How can an antibody grip a surface where acidic, basic and greasy side chains sit close together? This site on WhiA, a putative sporulation transcription regulator from Actinomycetes, combines an aspartate-rich loop with helices bearing both charged and hydrophobic groups.

The target sequence: MQRALEILGDDVPDHLRVAGDLRMAHKQASLEELGALAQPPMTKDAVAGRIRRLLAMADKRAGELGVPDTEAVISADLLDD

The starting antibody Fv: VH: QVQLVQSGAEVKKPGSSVKVSCKASGGILSRLVISWVRQAPGQGLEWMGWIISSLDKTNYAQKFQGRVIITADESSNTAYMELNSLKSEDTAVYYCAKLKRDYDSDEPSTFQMILDIWGQGTMVTVSS VL: DIVLTQTPLSLPVSLGDQASISCRSSQSLLDSDGDNALHWYLQKPGQSPKLLIYKASNRESGVPDRFSGSGSGTDFTLKISRVEAEDLGVYFCSQSISWSSITFGAGTKLELK

Predicted complex (target, then binder):
Amino acid sequence: MQRALEILGDDVPDHLRVAGDLRMAHKQASLEELGALAQPPMTKDAVAGRIRRLLAMADKRAGELGVPDTEAVISADLLDD
Amino acid sequence: QVQLVQSGAEVKKPGSSVKVSCKASGGILSRLVISWVRQAPGQGLEWMGWIISSLDKTNYAQKFQGRVIITADESSNTAYMELNSLKSEDTAVYYCAKLKRDYDSDEPSTFQMILDIWGQGTMVTVSS
Amino acid sequence: DIVLTQTPLSLPVSLGDQASISCRSSQSLLDSDGDNALHWYLQKPGQSPKLLIYKASNRESGVPDRFSGSGSGTDFTLKISRVEAEDLGVYFCSQSISWSSITFGAGTKLELK
């Protein structure tokens, strides 16, 4: 997640940035716990969707820049439906 | 809104160096992409390079490769452009400018160097 | 390097005239998303350049609707439906299809007859 925010900077939709910042503040939280911590609260599926889109945007940008991508390990929490 | 405030005009001799500063206010430099563009008197615009300080990544126009150094100091929220081995043809106004935020939706988009906020410019005069 | 050729280099007008400025690219500026990597700037006398149009046809916030951009691939046009005094200055097109080679057209000076 930190790498994604470094790649995108301010060039990302605010609601996706908020989701990324929330994951950074609670690195060990489950997606359900993250959803509960959001303001306003959201479902785990909504949080997972925002995180997935943020990582996808960062990876496209990284490919264009020729820099290492997010190296994101898709955790069981990101796949938790 | 972000504002870019540049250092004052400079008069330099051939063979010397100049370092122009560009301070961001109303924003966080490590979240910005900063380009440097110059304009000789009565001439067009010439891109010199850019920096993404969060990635420690710079890219220079081939014409300036080896003479230009673009840096950032996140603690002072300031970017710098240093041009070495100055010649009279380096007499120009030097601008810093920031990349436009280009997301209107959640869909990934191709990165474009669109410069929406420009500094006021710094006149550098190189004379013997 | 991608060369941008602007025509005309000087455009004398009367206030209220329609103005049209051309920018031609030596290579296609269509990116992989189908967007054109061509942008228009206005530099008024004694001022920094100001973004007018990005990605060929999108007006920047605060730019009046009398400005419009069109074109695709290699041929692009900036139009001003009715020239006002505040529109006088030099218009530059810029391309950013490549991160390593950003270039500008030579400029078109919009000036009173």
């Amino acid at each position: 997640m930190q790498r994604a925010l470094e790649i995108l900077g301010d060039d990302v939709p605010d609601h996706l940035r908020v989701a990324g910042d929330l994951r950074m503040a609670h690195k060990q939280a489950s997606l359900e716990e993250l959803g509960a911590l959001a303001q306003p609260p959201m479902t785990k599926d909504a949080v997972a969707g925002r995180i997935r889109r943020l990582l996808a945007m960062a990876d496209k940008r990284a490919g264009e820049l020729g820099v290492p991508d997010t190296e994101a390990v898709i955790s069981a929490d990101l796949l938790d439906d | 809104q972000v504002q870019l405030v540049q250092s004052g005009a400079e008069v330099k001799k051939p063979g010397s160096s100049v370092k122009v500063s560009c301070k961001a206010s109303g924003g966080i430099l490590s979240r910005l992409v900063i380009s440097w563009v110059r304009q000789a008197p009565g001439q067009g615009l010439e891109w010199m390079g850019w920096i993404i300080s969060s990635l420690d990544k710079t890219n220079y126009a081939q014409k300036f490769q080896g003479r230009v150094i673009i840096t950032a100091d996140e603690s002072s929220n300031t970017a710098y452009m240093e041009l070495n081995s100055l010649k009279s043809e380096d007499t120009a106004v030097y601008y810093c400018a920031k990349l436009k935020r280009d997301y209107d939706s959640d869909e990934p988009s191709t990165f474009q160097m669109i410069l929406d906020i420009w500094g006021q410019g710094t006149m550098v005069t190189v004379s013997s | 390097d991608i060369v941008l050729t602007q025509t005309p280099l000087s455009l004398p007008v009367s206030l209220g005239d329609q103005a049209s400025i051309s920018c031609r690219s030596s290579q296609s500026l269509l990116d992989s998303d189908g967007d054109n990597a061509l942008h228009w700037y206005l530099q008024k006398p004694g001022q920094s350049p100001k973004l007018l149009i990005y990605k060929a046809s999108n007006r920047e916030s605060g730019v009046p609707d009398r400005f419009s951009g069109s074109g695709s691939g290699t041929d692009f046009t900036l139009k001003i439906s009715r020239v006002e005094a505040e529109d006088l200055g030099v218009y530059f097109c810029s391309q950013s299809i490549s991160w390593s080679s950003i270039t500008f057209g030579a400029g078109t000076k919009l000036e009173l007859k």

All structures are computed, as is every judgment that binding rises or falls; nothing is measured. Binder residues carry H: or L: for the heavy or light chain, and unprefixed residues belong to the target. Numbering is sequential along each chain. Each candidate is built on, and compared with, the baseline, the best design so far.

## Candidate 1

In CDR-H3, H:E107 has no steady partner, while H:F111 rests against R61 and L65 and hydrogen-bonds to E64 through its backbone. Would H:E107W/H:F111W help or hurt the interaction?

It is predicted to hurt, and the complex cannot be modelled reliably. Two bulky indoles may be more than this loop can accommodate.

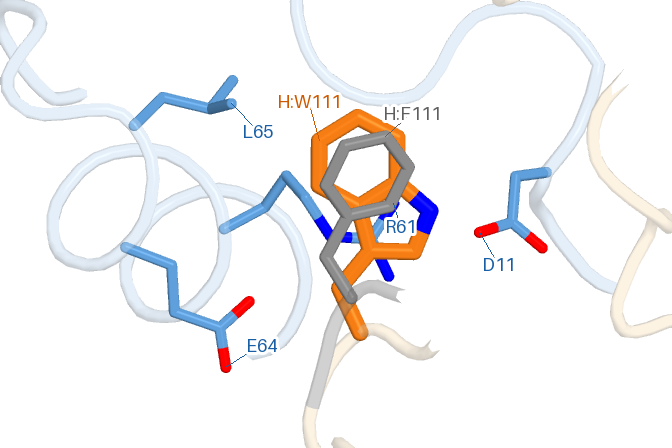
H:F111W near D11, R61, E64 and L65, with the old side chain gray, the new one orange and target residues blue. Dashes in these pictures mark polar contacts in a single prediction; the text counts only contacts that most of the models share.

## Candidate 2

H:Y103, also in CDR-H3, lies against D11, V12, P13 and M57. Is H:Y103A/H:E107D, which shortens both side chains, worth making?

Probably not, as binding is predicted to fall. No dependable pose emerges. Alanine may leave too little hydrophobic surface for V12 and P13, though the aspartate could contribute.

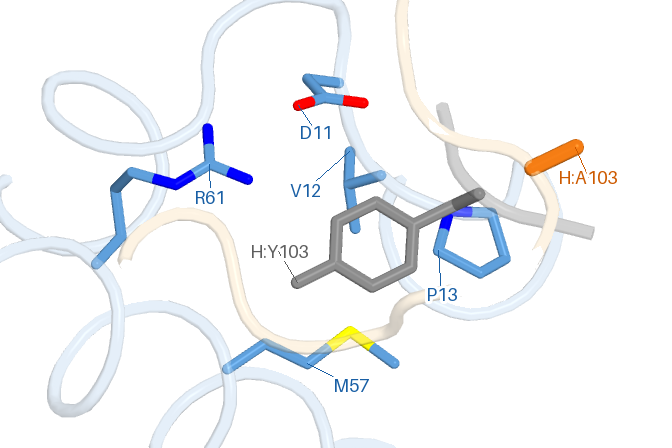
H:Y103A, laid onto the baseline pose, near D11, V12, P13, M57 and R61.

## Candidate 3

H:P108 nestles against M57 and K60, sharing the methionine with H:Y103. What is the verdict on H:Y103R/H:P108N?

Detrimental, by prediction, with the binder's placement uncertain. Both replacements bring polar groups to partly greasy surfaces, and losing proline may also loosen the loop.

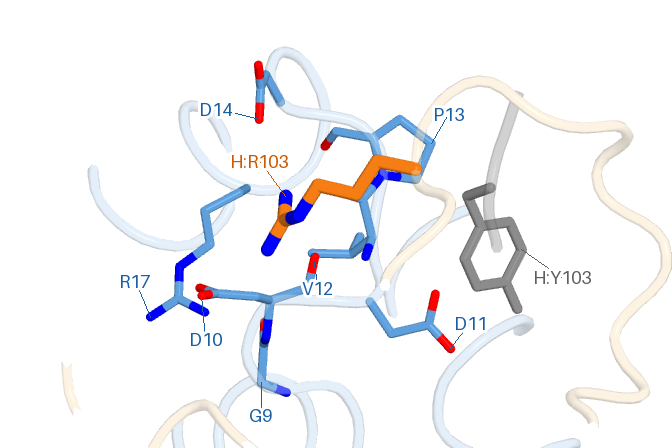
H:Y103R, laid onto the baseline pose, near the G9–D14 stretch and R17.

## Candidate 4

H:Y103T/H:F111L removes the rings that cover V12 and P13 on one side and R61 and L65 on the other. Is this variant predicted to be the better binder?

No, it is predicted worse, and its pose is unresolved. Shrinking both side chains together may sacrifice too much nonpolar contact.

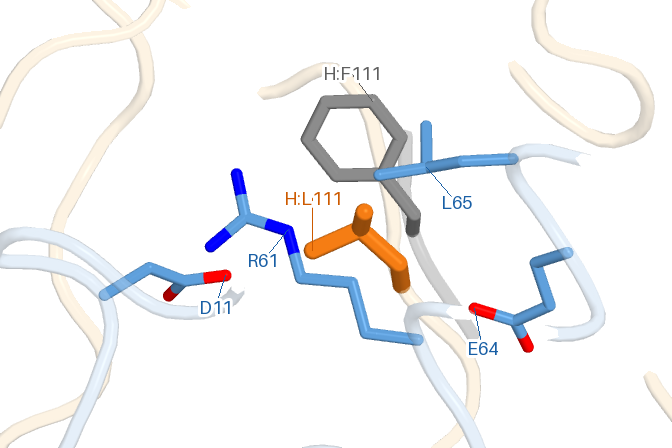
H:F111L beside D11, R61, E64 and L65.

## Candidate 5

H:Y103I/L:W99K replaces the tyrosine over V12 and P13 and a CDR-L3 tryptophan that leans on L65. Where does it stand relative to the baseline?

Ahead in predicted binding, so both replacements carry forward. H:I103 only grazes V12 and P13, and L:K99 brushes E64. H:W50 now meets L65, H:K57 leaves V67 to hydrogen-bond with the L65 backbone, and H:P108 reaches A56. The gain may come from this resettling or from lysine's attraction to E64. Position H:103 evidently need not be aromatic.

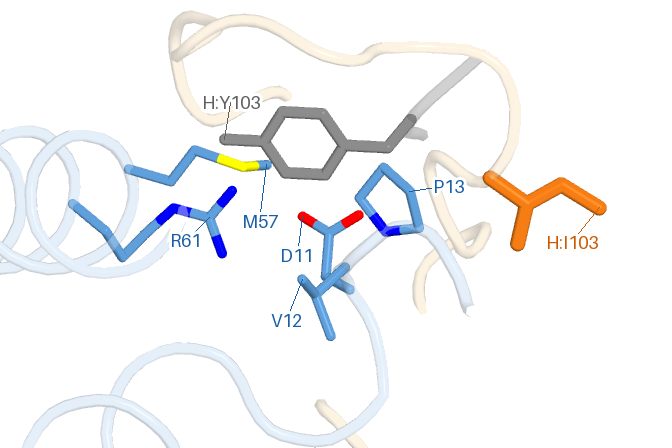
H:Y103I beside D11, V12, P13, M57 and R61.

## Candidate 6

H:P108 now touches A56, M57 and K60, and L:D33 in CDR-L1 forms a salt bridge with K60. Would H:P108K/L:D33T help or hurt?

It is expected to hurt badly, and no trustworthy pose remains. The pair removes K60's counter-charge and puts another positive charge nearby, a likely source of repulsion.

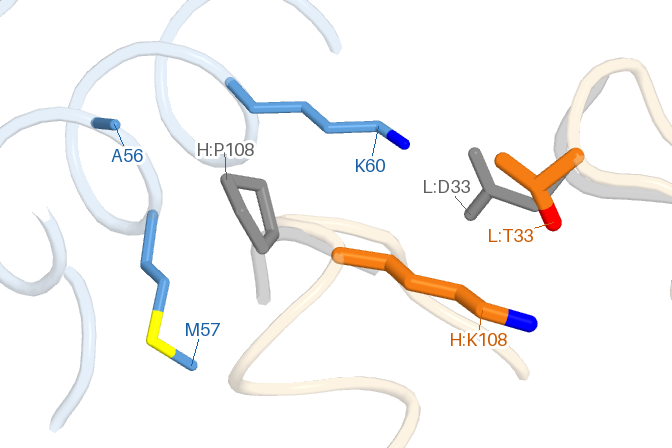
H:P108K/L:D33T, laid onto the baseline pose, near A56, M57 and K60.

## Candidate 7

In CDR-H3, H:R101 lies along D10, hydrogen-bonds to the backbones of D10 and V12, and forms a salt bridge with D14. H:S105 just reaches P13. Is H:R101Y/H:S105W worthwhile?

Probably not: predicted binding drops sharply, and the model cannot place the binder with confidence. Tyrosine lacks arginine's charge and multiple hydrogen-bond donors, while tryptophan may crowd the loop.

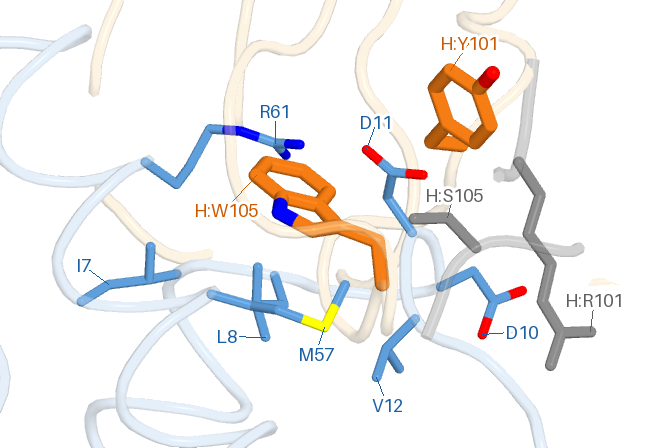
H:R101Y/H:S105W, laid onto the baseline pose, near I7, L8, D10, D11, V12, M57 and R61.

## Candidate 8

H:S54 in CDR-H2 hydrogen-bonds to the backbone of E6, and H:S105 sits lightly against P13. How is H:S54N/H:S105F judged?

Strongly detrimental in the prediction, with no reliable binding geometry. Asparagine may be too long for serine's hydrogen bond. This is also another large ring at H:105, which hints at limited room.

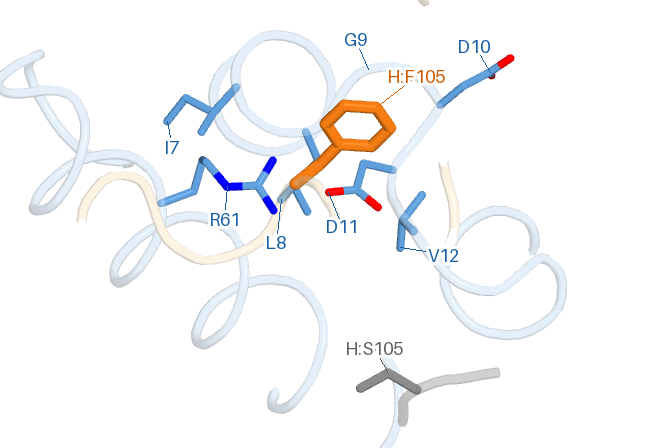
H:S105F, laid onto the baseline pose, near the I7–V12 stretch and R61.

## Candidate 9

H:D102 in CDR-H3 makes a backbone hydrogen bond to D11, but the two negative charges sit close together. H:F111 still covers R61 and L65. Is H:D102F/H:F111L predicted to bind better?

No, worse. Both backbone hydrogen bonds survive and the charge clash disappears, but H:L111 keeps R61 without reaching L65. Reduced packing, or a phenyl ring in polar surroundings, may outweigh the electrostatic relief.

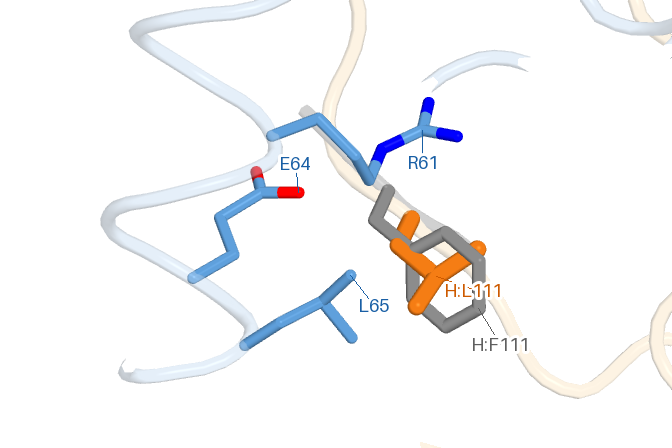
H:F111L beside R61, E64 and L65.

## Candidate 10

H:V33 in CDR-H1 has no lasting target contact, and H:D102 remains next to the like-charged D11. Where does H:V33T/H:D102N stand?

Ahead of the baseline in predicted binding, and it takes over that role. H:N102 keeps the backbone bond, while H:T33 still has no partner. H:R31 gains contact with R17, and H:F111 loses L65, so that loss alone need not sink a candidate. Removing repulsion while preserving size and polarity is the plausible benefit, although threonine could act indirectly.

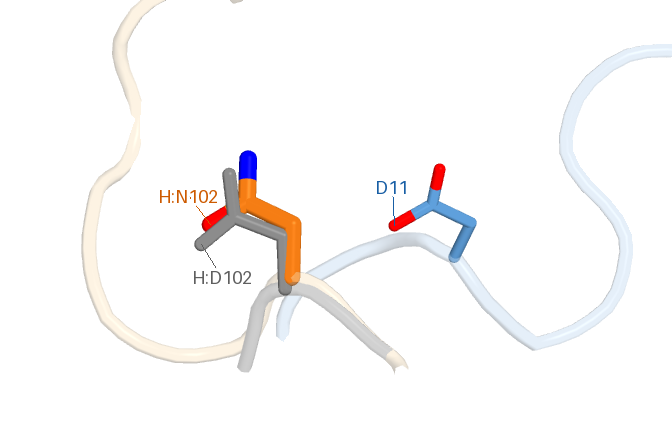
H:D102N beside D11.

## Candidate 11

H:L32 in CDR-H1 skims D10, and L:I102 in CDR-L3 makes no steady contact. Would H:L32I/L:I102L help or hurt?

It is predicted to help, and both replacements stay. Their own contacts are unchanged and do not explain the gain. Elsewhere, H:I103 settles against V12 and H:F111 regains L65, perhaps because the altered branching adjusts how the loops are supported.

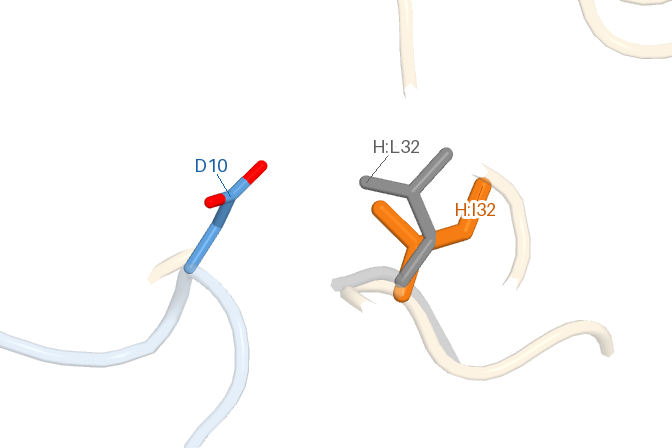
H:L32I beside D10.

## Candidate 12

Within CDR-H3, H:L99 has no steady partner, and H:S109 lightly touches K60, R61 and E64. Is H:L99K/H:S109N worth trying?

Probably yes. A gain in binding is predicted, and this becomes the baseline. H:K99 forms a salt bridge with D11, and H:N109 hydrogen-bonds to R61. These bonds seem to outweigh the lysine's proximity to the positive R61 and the loss of H:R31's packing against D10, though their separate shares are unknown.

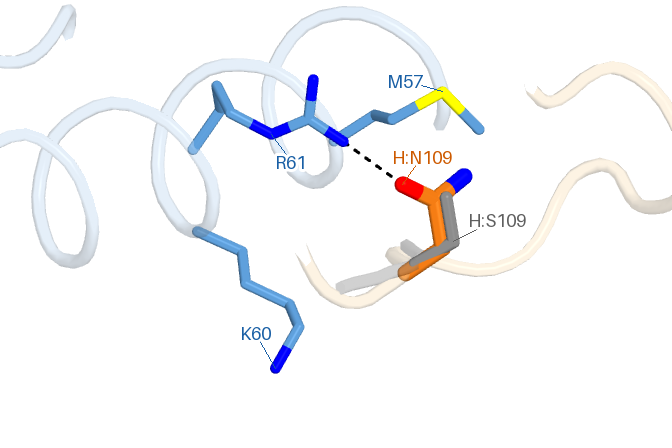
H:S109N beside M57, K60 and R61.

## Candidate 13

H:K100 in CDR-H3 makes glancing contact with D11, while H:N109 bonds to R61. What is the verdict on H:K100R/H:N109G?

Detrimental to predicted binding. H:R100 gets no firmer hold on D11, and H:G109 bonds to R61 through its backbone instead. H:P108 gains a backbone bond to K60 but leaves A56, and H:D106 loses its packing against H15 and L16. Glycine's flexibility may let the loop shift out of its snug fit.

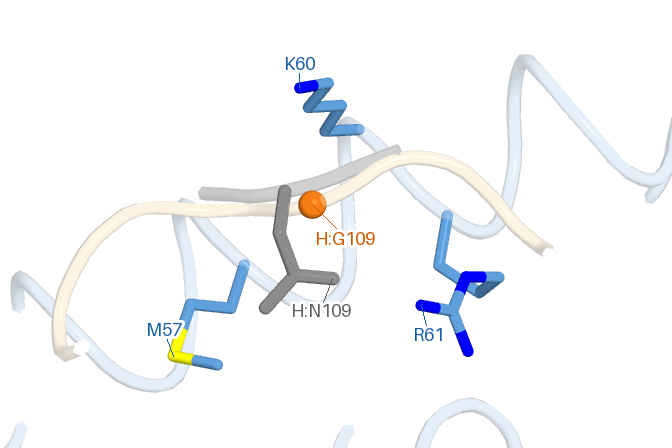
H:N109G beside M57, K60 and R61.

## Candidate 14

H:P108 spans A56, M57 and K60, and H:F111 covers R61 and L65 while bonding to E64. Is H:P108V/H:F111Q the better predicted binder?

No, it is predicted far worse. H:V108 retains only M57, and H:Q111 merely brushes R61 and E64. H:D106 also loses packing with H15 and L16, as does H:R31 with R17. Giving up both the rigid proline and the flat hydrophobic ring probably unseats CDR-H3 from the helix.

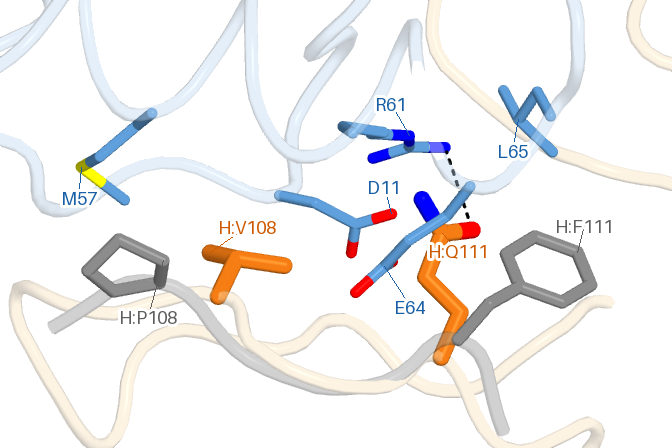
H:P108V/H:F111Q, with the old binder laid onto the new pose, near D11, M57, R61, E64 and L65.

## Candidate 15

In CDR-H2, H:S54 touches E6 and bonds to its backbone, while H:L55 rests on E6 and I7. Where does H:S54I/H:L55S fall against the baseline?

Far behind, by prediction. H:I54 touches E6 but has no hydroxyl for the bond, and H:S55 makes no steady contact. H:I103 picks up D11, but H:R31 loses G9, H:D106 loses L16 and H:P108 loses A56. Reversing the polar and greasy positions appears to mismatch this helix.

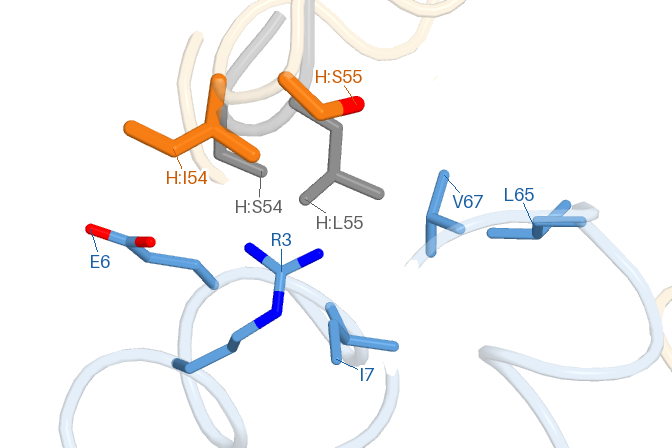
H:S54I/H:L55S beside R3, E6, I7, L65 and V67.

## Candidate 16

H:N102 and H:F111 make backbone bonds to D11 and E64 respectively, with the phenyl ring against R61 and L65. Would H:N102Y/H:F111Y help or hurt?

The prediction is that it hurts. Both bonds persist, H:Y111 adds packing against E64, and H:R31 regains packing with D10, so the contacts do not explain the decline. An unsatisfied hydroxyl or an ill-suited ring at H:102 might be responsible.

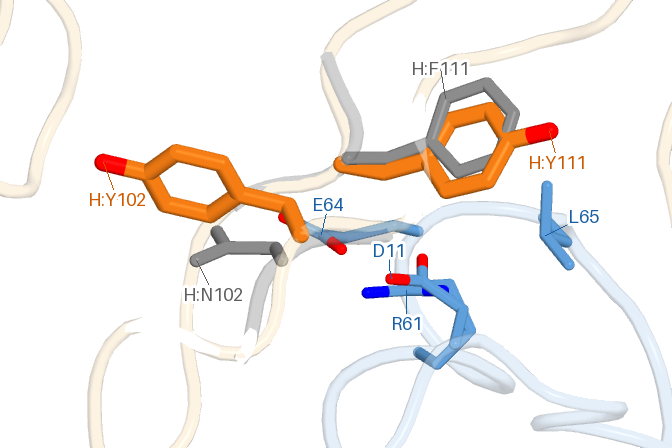
H:N102Y/H:F111Y beside D11, R61, E64 and L65.

## Candidate 17

H:L55 covers E6 and I7, and H:R101 engages D10, V12 and D14. Is H:L55K/H:R101M worth making?

Probably not, since a steep fall in binding is predicted and the pose becomes unreliable. Methionine cannot supply arginine's salt bridge or side-chain hydrogen bonds, and lysine probably suits I7 less well than leucine does.

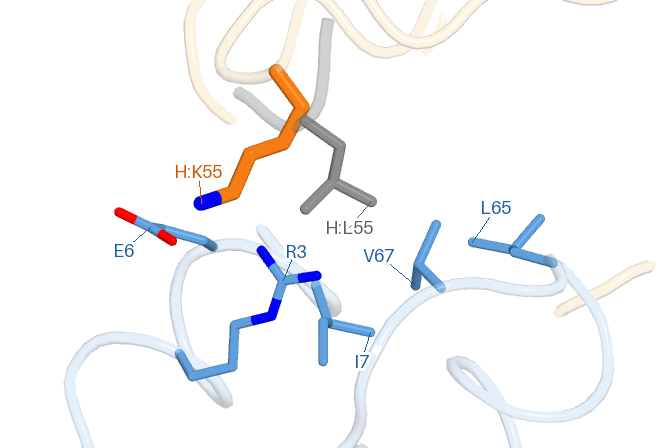
H:L55K, laid onto the baseline pose, near R3, E6, I7, L65 and V67.

## What the target wants

The best design is candidate 12, which accumulates H:L32I/H:V33T/H:L99K/H:D102N/H:Y103I/H:S109N and L:W99K/L:I102L. It is predicted to bind far better than the starting antibody, with a confidently modelled interface.

Its sequence: VH: QVQLVQSGAEVKKPGSSVKVSCKASGGILSRITISWVRQAPGQGLEWMGWIISSLDKTNYAQKFQGRVIITADESSNTAYMELNSLKSEDTAVYYCAKKKRNIDSDEPNTFQMILDIWGQGTMVTVSS VL: DIVLTQTPLSLPVSLGDQASISCRSSQSLLDSDGDNALHWYLQKPGQSPKLLIYKASNRESGVPDRFSGSGSGTDFTLKISRVEAEDLGVYFCSQSISKSSLTFGAGTKLELK

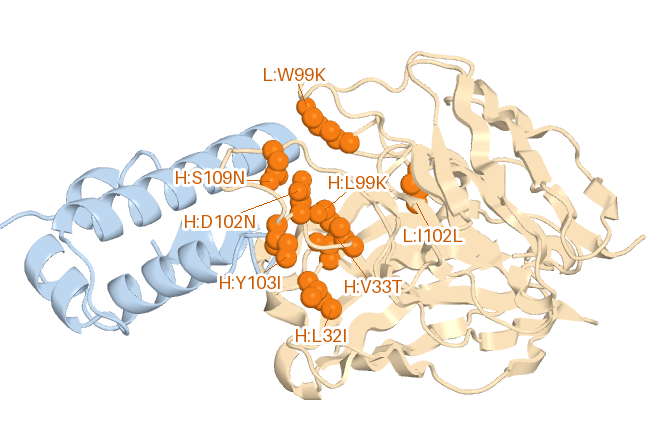
The whole final complex, with the target pale blue, the binder pale orange and side chains that differ from the start as orange spheres.

Because every replacement comes with a partner, preferences at single positions remain inferences. Around the acidic loop, the predictions favor positive charge and hydrogen-bond donors: H:R101 for D14 and the loop backbone, H:K99 for D11, and a neutral amide at H:102. H:R31 adds a backbone bond to D10, and the compact, hydrophobic H:I103 covers V12 and P13.

Along the helices, the predictions favor small, polar H:S54 at E6 beside greasy H:L55 at I7, rigid H:P108 against A56, M57 and K60, and H:N109 bonded to R61. H:D106 pairs with R53 and bonds to H15. H:F111, H:W50 and H:I52 gather around L65, with H:K57 bonding to its backbone and L:K99 lying against E64.

The modelled results argue against negative charge beside D11, added positive charge beside K60, large rings at H:102 or H:105, and glycine at H:109. They also favor leaving H:S54, H:L55, H:R101, H:P108 and H:F111 in place, since every candidate that replaces one of them is predicted to bind less well.